# Designing a minibinder for ribosome-binding factor A

Target, ribosome-binding factor A: MAKDYSRTQRIGDQMQRELAQLIQREIKDPRLGLVTITGVEVSRDVAHAKVFITVMGQDDAGKIALNMEILNDAAGYLRMLLGKSMKLRSVPQLHFHYDESIRRGAELSALIERAVAEDGRRHGDETED

Starting binder: ESILQRVLRAGKQLIKELERIGRYPFPSEMLQAKKGMKKEIRRKEKEFNKQFKKFKKAVKKLEKAVKKGDRKKTRKALLELLKAVNKILRILQ

Co-folded model of the target and the binder:
């Protein structure tokens, strides 16, 4: 566990740095926004990598989906470039995922507010007694 | 599924997502930072990790309070969780 975590974590960290540079430099599609890689999760067998990204200033679902399509369509090309820059026995297959943490955090905040409001309404009625 | 169970499920899912971000939530900014800006970025990273720790604790407190049916502890944990998540959002935005 600790040995595998250290190796896959180091590979993921390097992939994050390399992919940030490669996407910026090599993907010429003008529809691609300012991509930030928020994390890379490498499988224990180093066969697959989940690459989590955000697009700066973008919250339109259609445009987010377009950016994801561009990145996933380029995944094979980016994997090839990683192979040239990283000295791995095998380069993980890339799978781009949109980082949902900001959206989920906002949804959670709203849900908690509803839970607090429902508690206050229910017990506020008891207090008025 | 009750609203409290929905909060717990969403909170646990967000913990998994924030764990990926880890201790260094601003790697692109740090890579591009000029002299002087790195100190401010590290300050934001420390605040993120502080709030994430509080967020995780609040999820655990809420889970225990809901299981026991303790209304007062449940309300307290909800407010702690709300405060932590909102601070995290402000840091990441």
């Amino acid at each position: 566990m600790a040995k595998d975590y250290s190796r896959t974590q180091r590979i993921g960290d390097q992939m994050q740095r390399e992919l940030a540079q490669l996407i910026q430099r090599e993907i010429k599609d003008p529809r691609l926004g300012l991509v930030t890689i928020t994390g890379v999760e490498v499988s224990r067998d180093v066969a697959h990598a989940k690459v989590f990204i955000t697009v700066m200033g973008q919250d339109d679902a259609g445009k987010i989906a377009l950016n994801m399509e561009i990145l996933n369509d380029a995944a094979g090309y980016l994997r090839m470039l990683l192979g040239k820059s990283m000295k791995l026995r095998s380069v993980p297959q890339l799978h781009f995922h949109y980082d949902e943490s900001i959206r989920r955090g906002a949804e959670l905040s709203a849900l908690i507010e509803r839970a607090v409001a429902e508690d206050g309404r229910r017990h506020g009625d008891e207090t008025e007694d | 599924e009750s609203i409290l169970q929905r909060v717990l499920r969403a909170g646990k899912q967000l913990i998994k997502e924030l764990e990926r971000i880890g201790r260094y939530p601003f790697p692109s900014e740090m890579l591009q930072a000029k002299k002087g800006m790195k100190k401010e970025i590290r300050r934001k990273e420390k605040e993120f990790n502080k709030q994430f720790k509080k967020f995780k604790k609040a999820v655990k407190k809420l889970e225990k309070a809901v299981k026991k049916g303790d209304r007062k502890k449940t309300r307290k944990a909800l407010l702690e969780l709300l405060k932590a998540v909102n601070k995290i959002l402000r840091i990441l935005q």

All structures and binding effects here are model predictions, and experiments could show something different.

## The binder's first and third helices

What happens with Ile3Lys, Arg6Glu and Asn86Asp in the binder? Ile3 rests on the target's Leu111, Arg114 and Ala115, Arg6 touches Leu111 near the like-charged Arg114, and Asn86 hydrogen-bonds to Ser109.

The variant matches the starting design in silico and is set aside. Lys3 trades its packing for a salt bridge with target Glu118, and Glu6 avoids the clash of charges. Asp86 keeps its hydrogen bond but sits near the target's negative Glu113, so gains and losses may cancel.

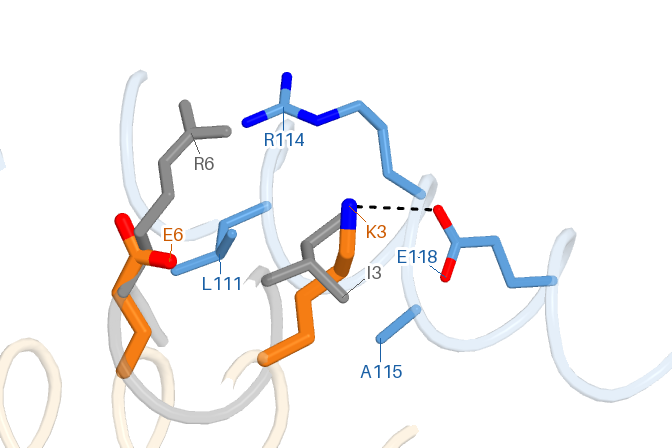
Ile3Lys and Arg6Glu beside target Leu111, Arg114, Ala115 and Glu118, with old side chains gray, new ones orange and target residues blue. Each close-up shows one of several predicted models, with close polar atoms joined by dashes; the text counts only contacts that most of the models share.

How do Pro25Ala, Ser28Thr and Val85Leu fare? In the first helix, Pro25 has no steady contact and Ser28 grazes target Thr36. In the third, Val85 lies against target Gly105 and Ser109.

This trial outperforms the start in silico and becomes the working design. Ala25 meets the target's Thr38, and Leu85 reaches Leu108. Thr28 packs against target Thr36 and Ile37, hydrogen-bonding to Gln16 and the Ile37 backbone. Slightly larger side chains at 28 and 85 may fill spare room, though no single substitution can be credited.

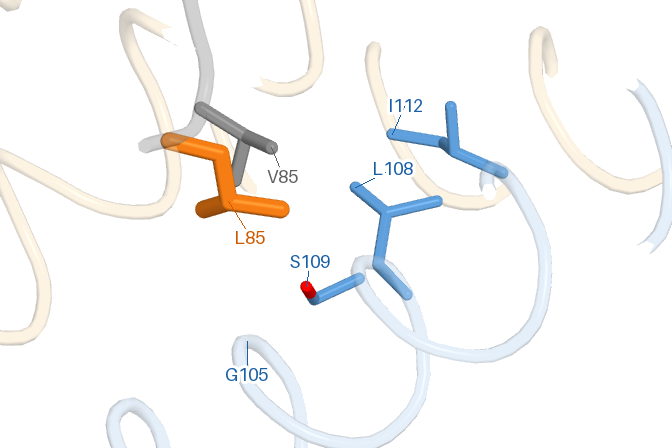
Val85Leu with target Gly105, Leu108, Ser109 and Ile112.

What about Arg20His, Arg23Pro, Leu82Glu and Leu85His? Arg20 lies on the target's Thr38, Gly39 and Phe52 and pairs with Asp99, while Arg23 touches Gln9 and pairs with Asp13. Leu82 covers target Ser109, Ile112 and Glu113, and Leu85 covers Gly105, Leu108 and Ser109.

Together they underperform the working design in silico. Both salt bridges go, although His20 hydrogen-bonds to target Asp99. Glu82 retains only Ile112, and His85 hydrogen-bonds to the target's Ser109 and Gly105 backbone. The new bonds probably cannot repay the lost charge pairs and leucine packing, and proline may strain the helix.

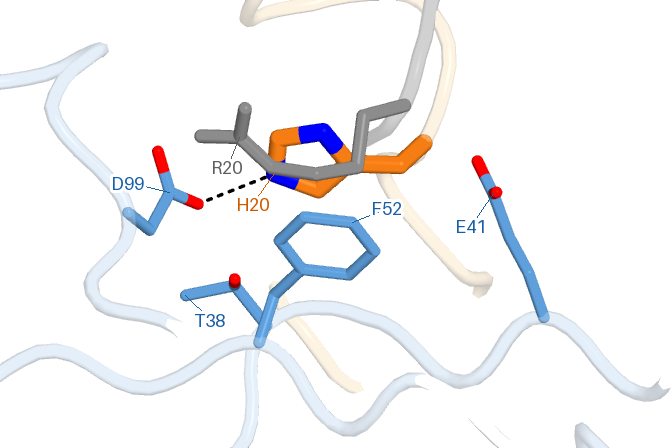
Arg20His with target Thr38, Glu41, Phe52 and Asp99, the old binder overlaid on the new pose.

What follows from Val7Tyr, Arg23Phe and Tyr24His? Val7 touches the target's Leu111 and Ile112, and Arg23 pairs with Asp13. Tyr24 hydrogen-bonds to that same aspartate and packs against target Gln16, Thr38 and Gly39.

In silico, the combination underperforms. Tyr7 spreads onto target Leu108 and Ala115, but the binder's Ile3 loses its packing. Phe23 finds no steady partner, and His24 keeps only target Gln16 and Gly39. Losing both links to Asp13 is a plausible cause.

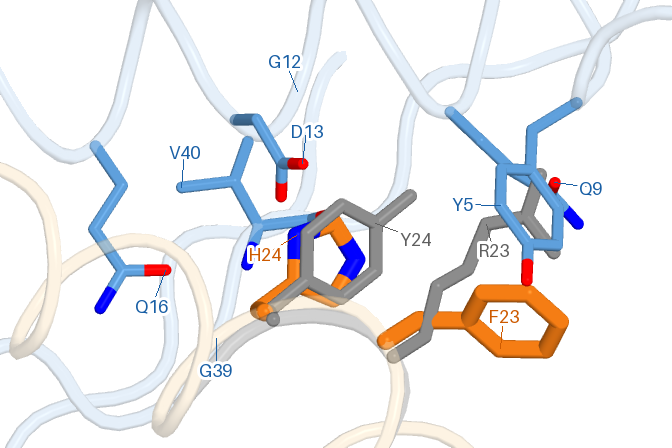
Tyr24His and Arg23Phe near target Gln9, Asp13, Gln16 and Gly39, the old binder overlaid on the new pose.

## The target's strand and nearby helices

What does Glu29Gln do, at a binder position that only brushes Thr36 on a target strand?

It outperforms the working design in silico and is carried forward. Gln29 hydrogen-bonds to Thr36 and packs against both it and target Met56, while the binder's Leu31 settles on target Ala20. A neutral amide is probably easier to tuck in than a carboxylate, and it can donate hydrogen bonds as well as accept them.

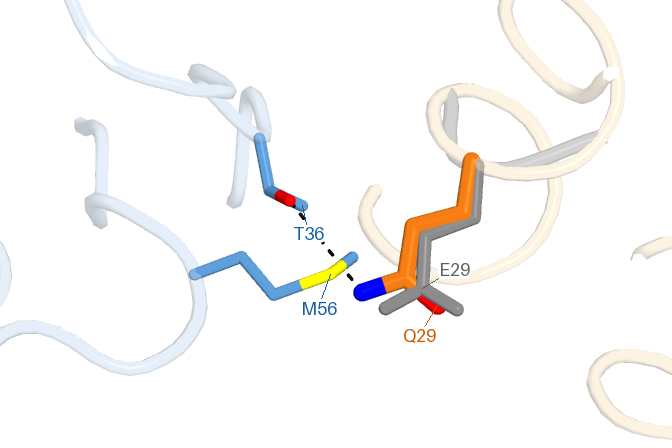
Glu29Gln with target Thr36 and Met56.

Does Glu17Asp make a difference? The binder's Glu17 hydrogen-bonds to target Ser101 and forms a salt bridge with Arg104.

The two designs are about level in silico, so Glu17 stays. The shorter Asp17 keeps the salt bridge and still touches Ser101, suggesting that the hydrogen bond it gives up matters little.

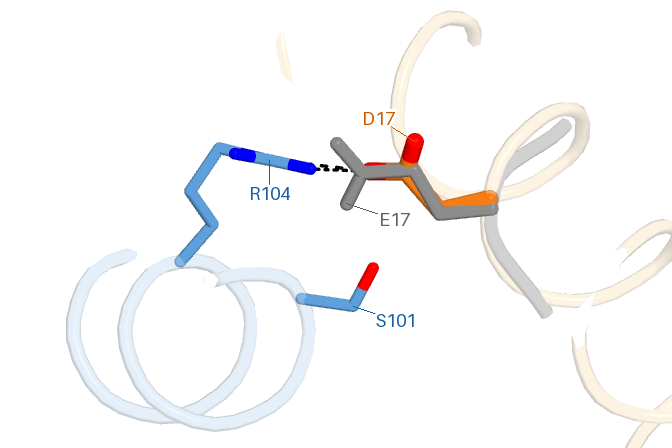
Glu17Asp with target Ser101 and Arg104.

What is the effect of Phe55Asp, in the binder's second helix, where the ring leans on target Leu108?

Performance in silico is essentially unchanged, and the substitution is not kept. Asp55 makes no steady contact. The phenylalanine appears peripheral, perhaps because the binder's Leu85 also covers Leu108.

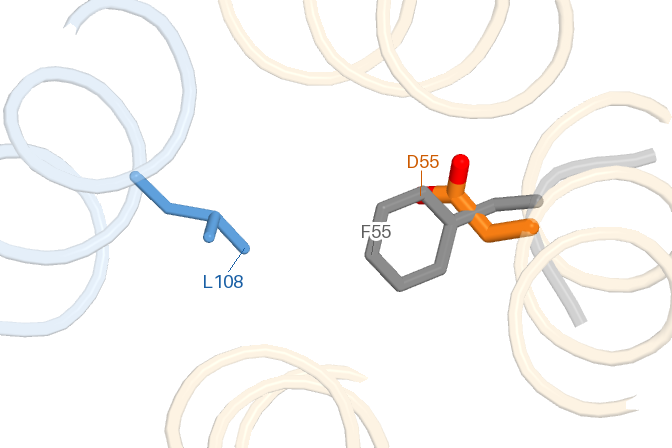
Phe55Asp with target Leu108.

How does the binder respond to Arg23Glu, where the arginine touches target Gln9 and pairs with Asp13?

The charge reversal underperforms in silico. Glu23 has no lasting contact, and the binder's Leu31 leaves target Ala20. This lone substitution suggests that a positive charge facing Asp13 is useful, consistent with the earlier variants carrying proline or phenylalanine here.

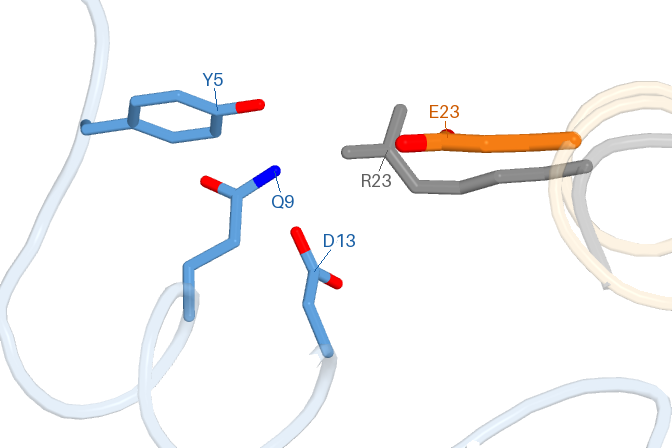
Arg23Glu with target Tyr5, Gln9 and Asp13.

## Polar contacts and the ends of the helices

What comes of Glu17Asp, Tyr24Trp, Arg71Gly and Leu92Lys? Glu17 engages the target's Ser101 and Arg104, and Tyr24 hydrogen-bonds to Asp13. At opposite ends of the third helix, Arg71 binds target Asp119 and His123, and Leu92 touches Ile102.

This set underperforms in silico by a wide margin. Trp24 loses the hydrogen bond and its packing on target Gln16 and Thr38, and Gly71 loses contact altogether. Lys92 still touches Ile102, but the binder's Leu89 no longer does. Glu17Asp was harmless alone, so suspicion falls on the other three.

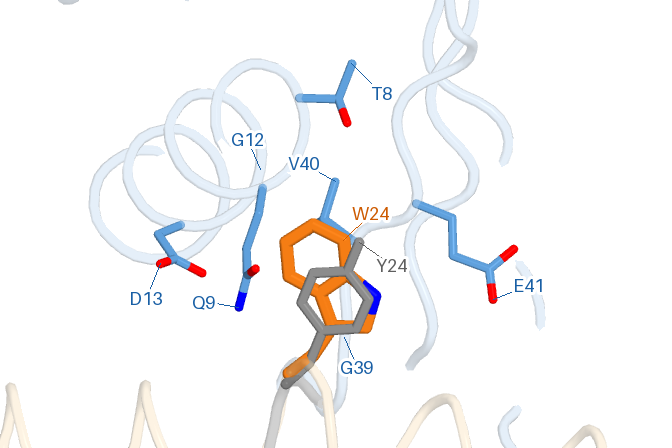
Tyr24Trp near target Gly12, Asp13 and Gly39, the old binder overlaid on the new pose.

And Glu17Arg with Arg75Thr and Leu92Gln? Glu17 pairs with the target's Arg104, Arg75 pairs with Asp119 and hydrogen-bonds to the Val116 backbone, and Leu92 rests on Ile102.

The working design outperforms this variant in silico. The binder's Arg17 now faces a like charge, Thr75 hardly reaches target Asp119, and Gln92 puts a polar group against Ile102. Any of these could contribute.

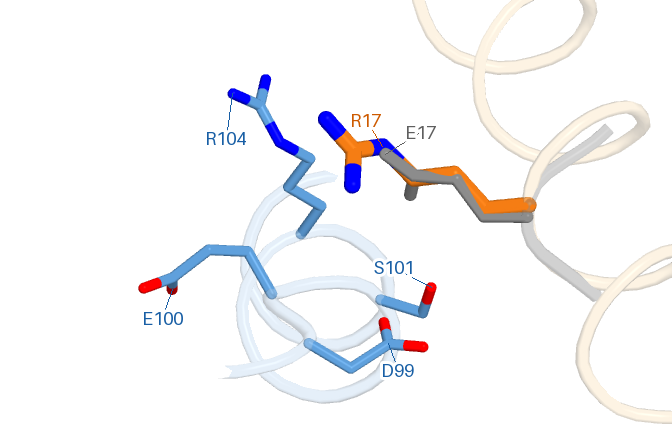
Glu17Arg with target Asp99, Glu100, Ser101 and Arg104.

Where do Val7Asp, Tyr24Ala and Leu81Ile lead? Val7 sits on the target's Leu111 and Ile112, Tyr24 spans Asp13, Gln16, Thr38 and Gly39, and Leu81 touches Ile112.

They underperform in silico. Asp7 touches only target Leu108, and the binder's Ile3 and Arg6 slip off Leu111. Ala24 gains a backbone hydrogen bond to target Gln16 but loses Asp13, while Ile81 keeps its contact. A charge on a hydrophobic patch and the missing tyrosine are both likely costs.

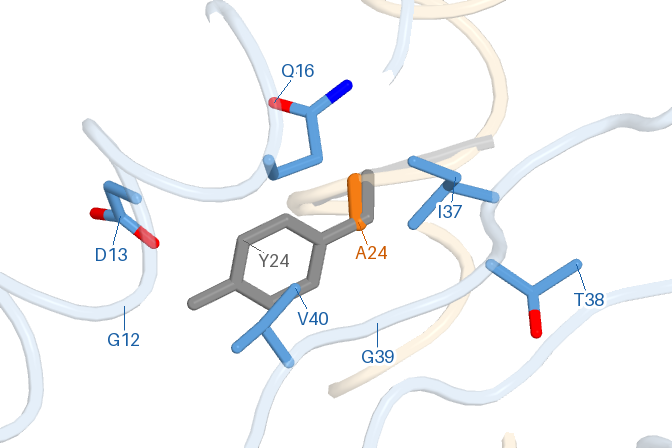
Tyr24Ala near target Asp13, Gln16, Thr38 and Gly39.

What does Glu17Arg do by itself, replacing the binder's partner for target Ser101 and Arg104?

It roughly ties with the working design in silico and is not adopted. The arginine packs against both residues despite the like charge, and the binder's Arg75 gains a salt bridge with target Asp125. The original charge pair seems dispensable, so the earlier loss with Glu17Arg probably involved Arg75Thr, Leu92Gln or both.

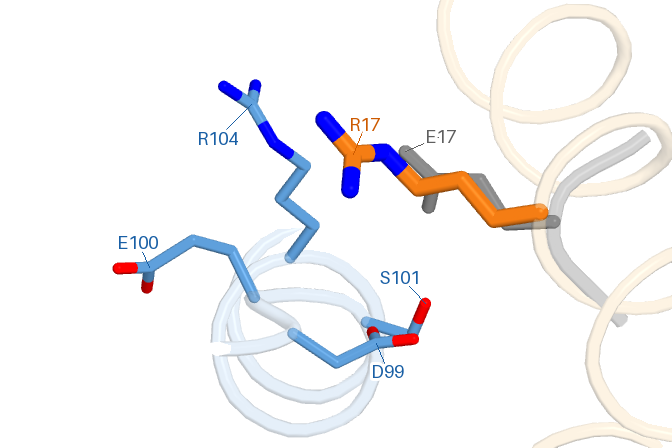
Glu17Arg alone, with target Asp99, Glu100, Ser101 and Arg104.

## The hydrophobic face and the strand edge

How do Ile3Val, Glu17Asp, Ile41Val and Leu78Gly perform? Ile3 touches the target's Leu111, Arg114 and Ala115, and Glu17 engages Ser101 and Arg104. Ile41, in the second helix, has no steady target contact, while Leu78 covers target Ile112, Ala115 and Val116.

The variant outperforms the working design in silico and takes its place. Val3 keeps only Leu111, Asp17 retains both partners, Val41 stays off the interface, and Gly78 scarcely meets Ile112. Elsewhere, binder Ala10 gains target Leu108 and binder Leu89 gains Ala106. Smaller side chains might let the helices settle differently, but the contacts do not clearly explain the gain.

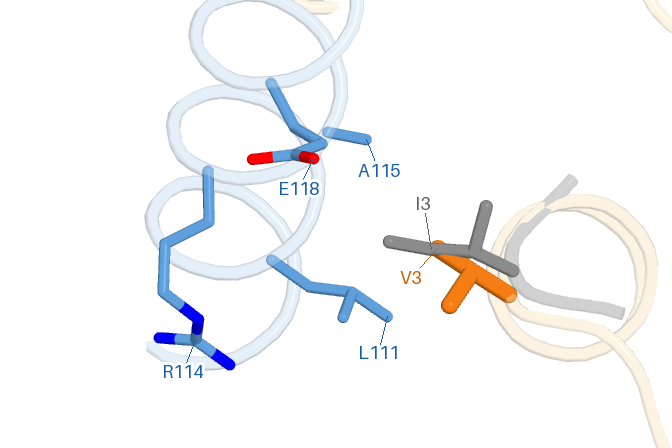
Ile3Val with target Leu111, Arg114, Ala115 and Glu118.

What happens with Val7Tyr, Leu14Ala, Phe55Leu and Leu89Lys? Val7 now touches the target's Leu108, Leu111 and Ile112, and Leu14 lies over Gly105. Phe55 skims target Leu108, and Leu89 covers Ile102, Gly105 and Ala106.

In silico, this design underperforms heavily. Tyr7 exchanges Leu111 for Ala115, and the binder's Val3 and Arg6 also lose Leu111. Ala14 and Lys89 hardly reach the target, and Leu55 makes no steady contact. Glycine leaves a hollow on a helix surface, and removing these leucines probably uncovers the one at target Gly105.

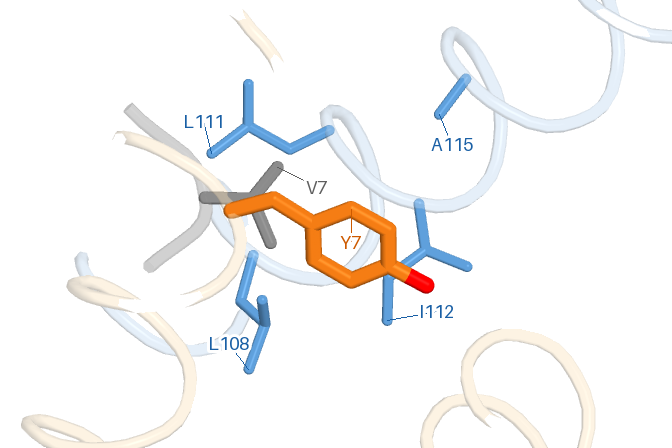
Val7Tyr with target Leu108, Leu111, Ile112 and Ala115.

What about Leu89Tyr alone, where the leucine lies across target Ile102, Gly105 and Ala106?

The tyrosine underperforms in silico. It hydrogen-bonds to the target's Ser101 backbone but gives up Ala106. Meanwhile binder Leu85 loses Gly105, Leu92 loses Ile102, and Arg20 loses a hydrogen bond to Ser101. This shallow site seems to suit leucine's shape, with the ring displacing its neighbours.

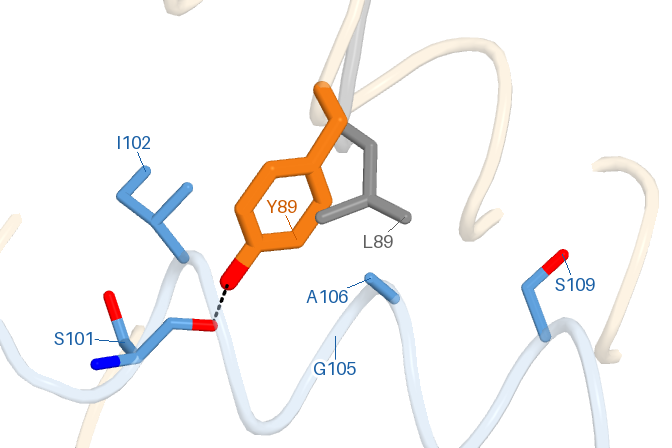
Leu89Tyr with target Ser101, Ile102, Gly105, Ala106 and Ser109.

How does Thr28Lys fare? The binder's threonine packs against target Ala20, Thr36 and Ile37, with hydrogen bonds to Gln16 and the Ile37 backbone.

It underperforms the working design sharply in silico. Lys28 only grazes the target's Gln16, Arg17 and Ala20. The damage spreads, as binder Arg20 loses hydrogen bonds and Arg23 loses its salt bridge to target Asp13. A long, charged chain probably cannot fit this snug site and shifts the helix.

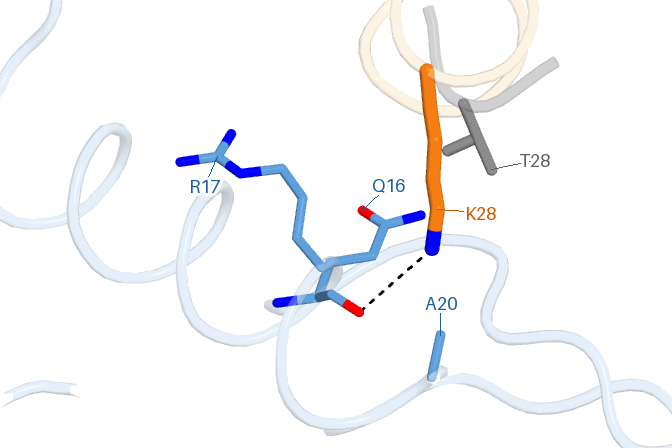
Thr28Lys with target Gln16, Arg17 and Ala20, the old binder overlaid on the new pose.

What results from Leu14Lys, Leu82His and Leu89Ala? Leu14 covers the target's Gly105, Leu82 covers Ser109, Ile112 and Glu113, and Leu89 covers Ile102, Gly105 and Ala106.

The three together underperform in silico. Lys14 and His82 keep their packing and add hydrogen bonds, to the target's Ser101 backbone and Ser109 respectively, but Ala89 loses contact. Again, new polar bonds do not appear to compensate for lost leucines.

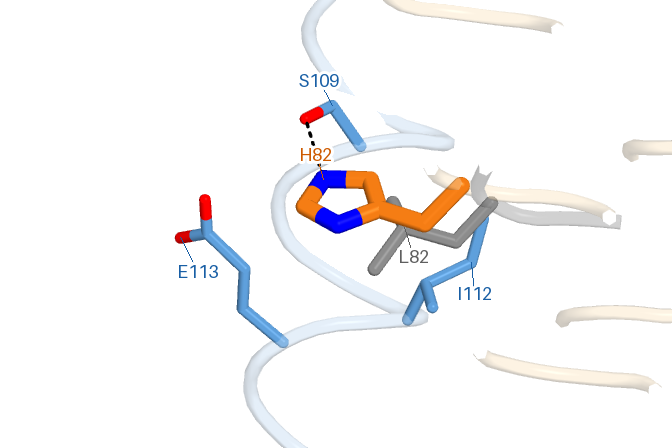
Leu82His with target Ser109, Ile112 and Glu113.

## What the target asks of a binder

The best design carries Ile3Val, Glu17Asp, Pro25Ala, Ser28Thr, Glu29Gln, Ile41Val, Leu78Gly and Val85Leu. It far outperforms the start in silico, with a confidently predicted interface.

Its sequence is: ESVLQRVLRAGKQLIKDLERIGRYAFPTQMLQAKKGMKKEVRRKEKEFNKQFKKFKKAVKKLEKAVKKGDRKKTRKAGLELLKALNKILRILQ

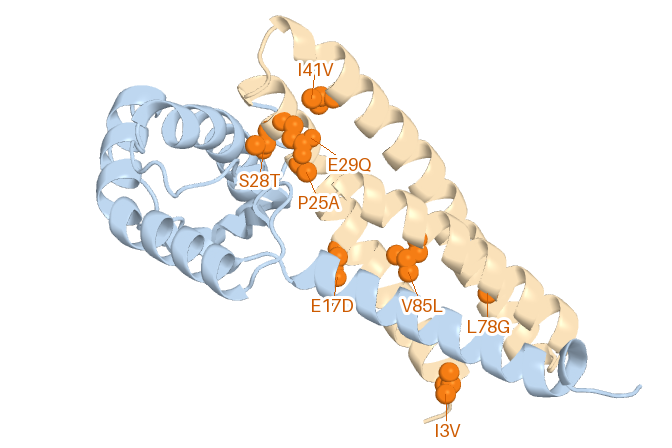
The final complex, with the target pale blue, the binder pale orange and side chains that differ from the start as orange spheres.

Around the target's strand and neighbouring helix, the predictions favor closely fitted polar residues: Thr28 against target Gln16 and Ile37, neutral Gln29 against Thr36, and positive Arg23 facing Asp13. Binder Tyr24 also bonds to Asp13, and every variant replacing it fared worse, though always with other substitutions.

Along the target helix from Ile102 to Val116, they favor aliphatic side chains. The clearest case is binder Leu89, with support from combined trials for Val7, Leu14, Leu82, Leu85 and Leu92. Binder Arg20, facing target Asp99, and Arg71 and Arg75, facing Asp119, also look worth keeping, though none was tested alone.

Binder positions 17 and 55 appear tolerant, and 3 and 78 can be small. The predictions argue against lysine at 28, glutamate at 23, tyrosine at 89, and trading hydrophobic packing for extra hydrogen bonds.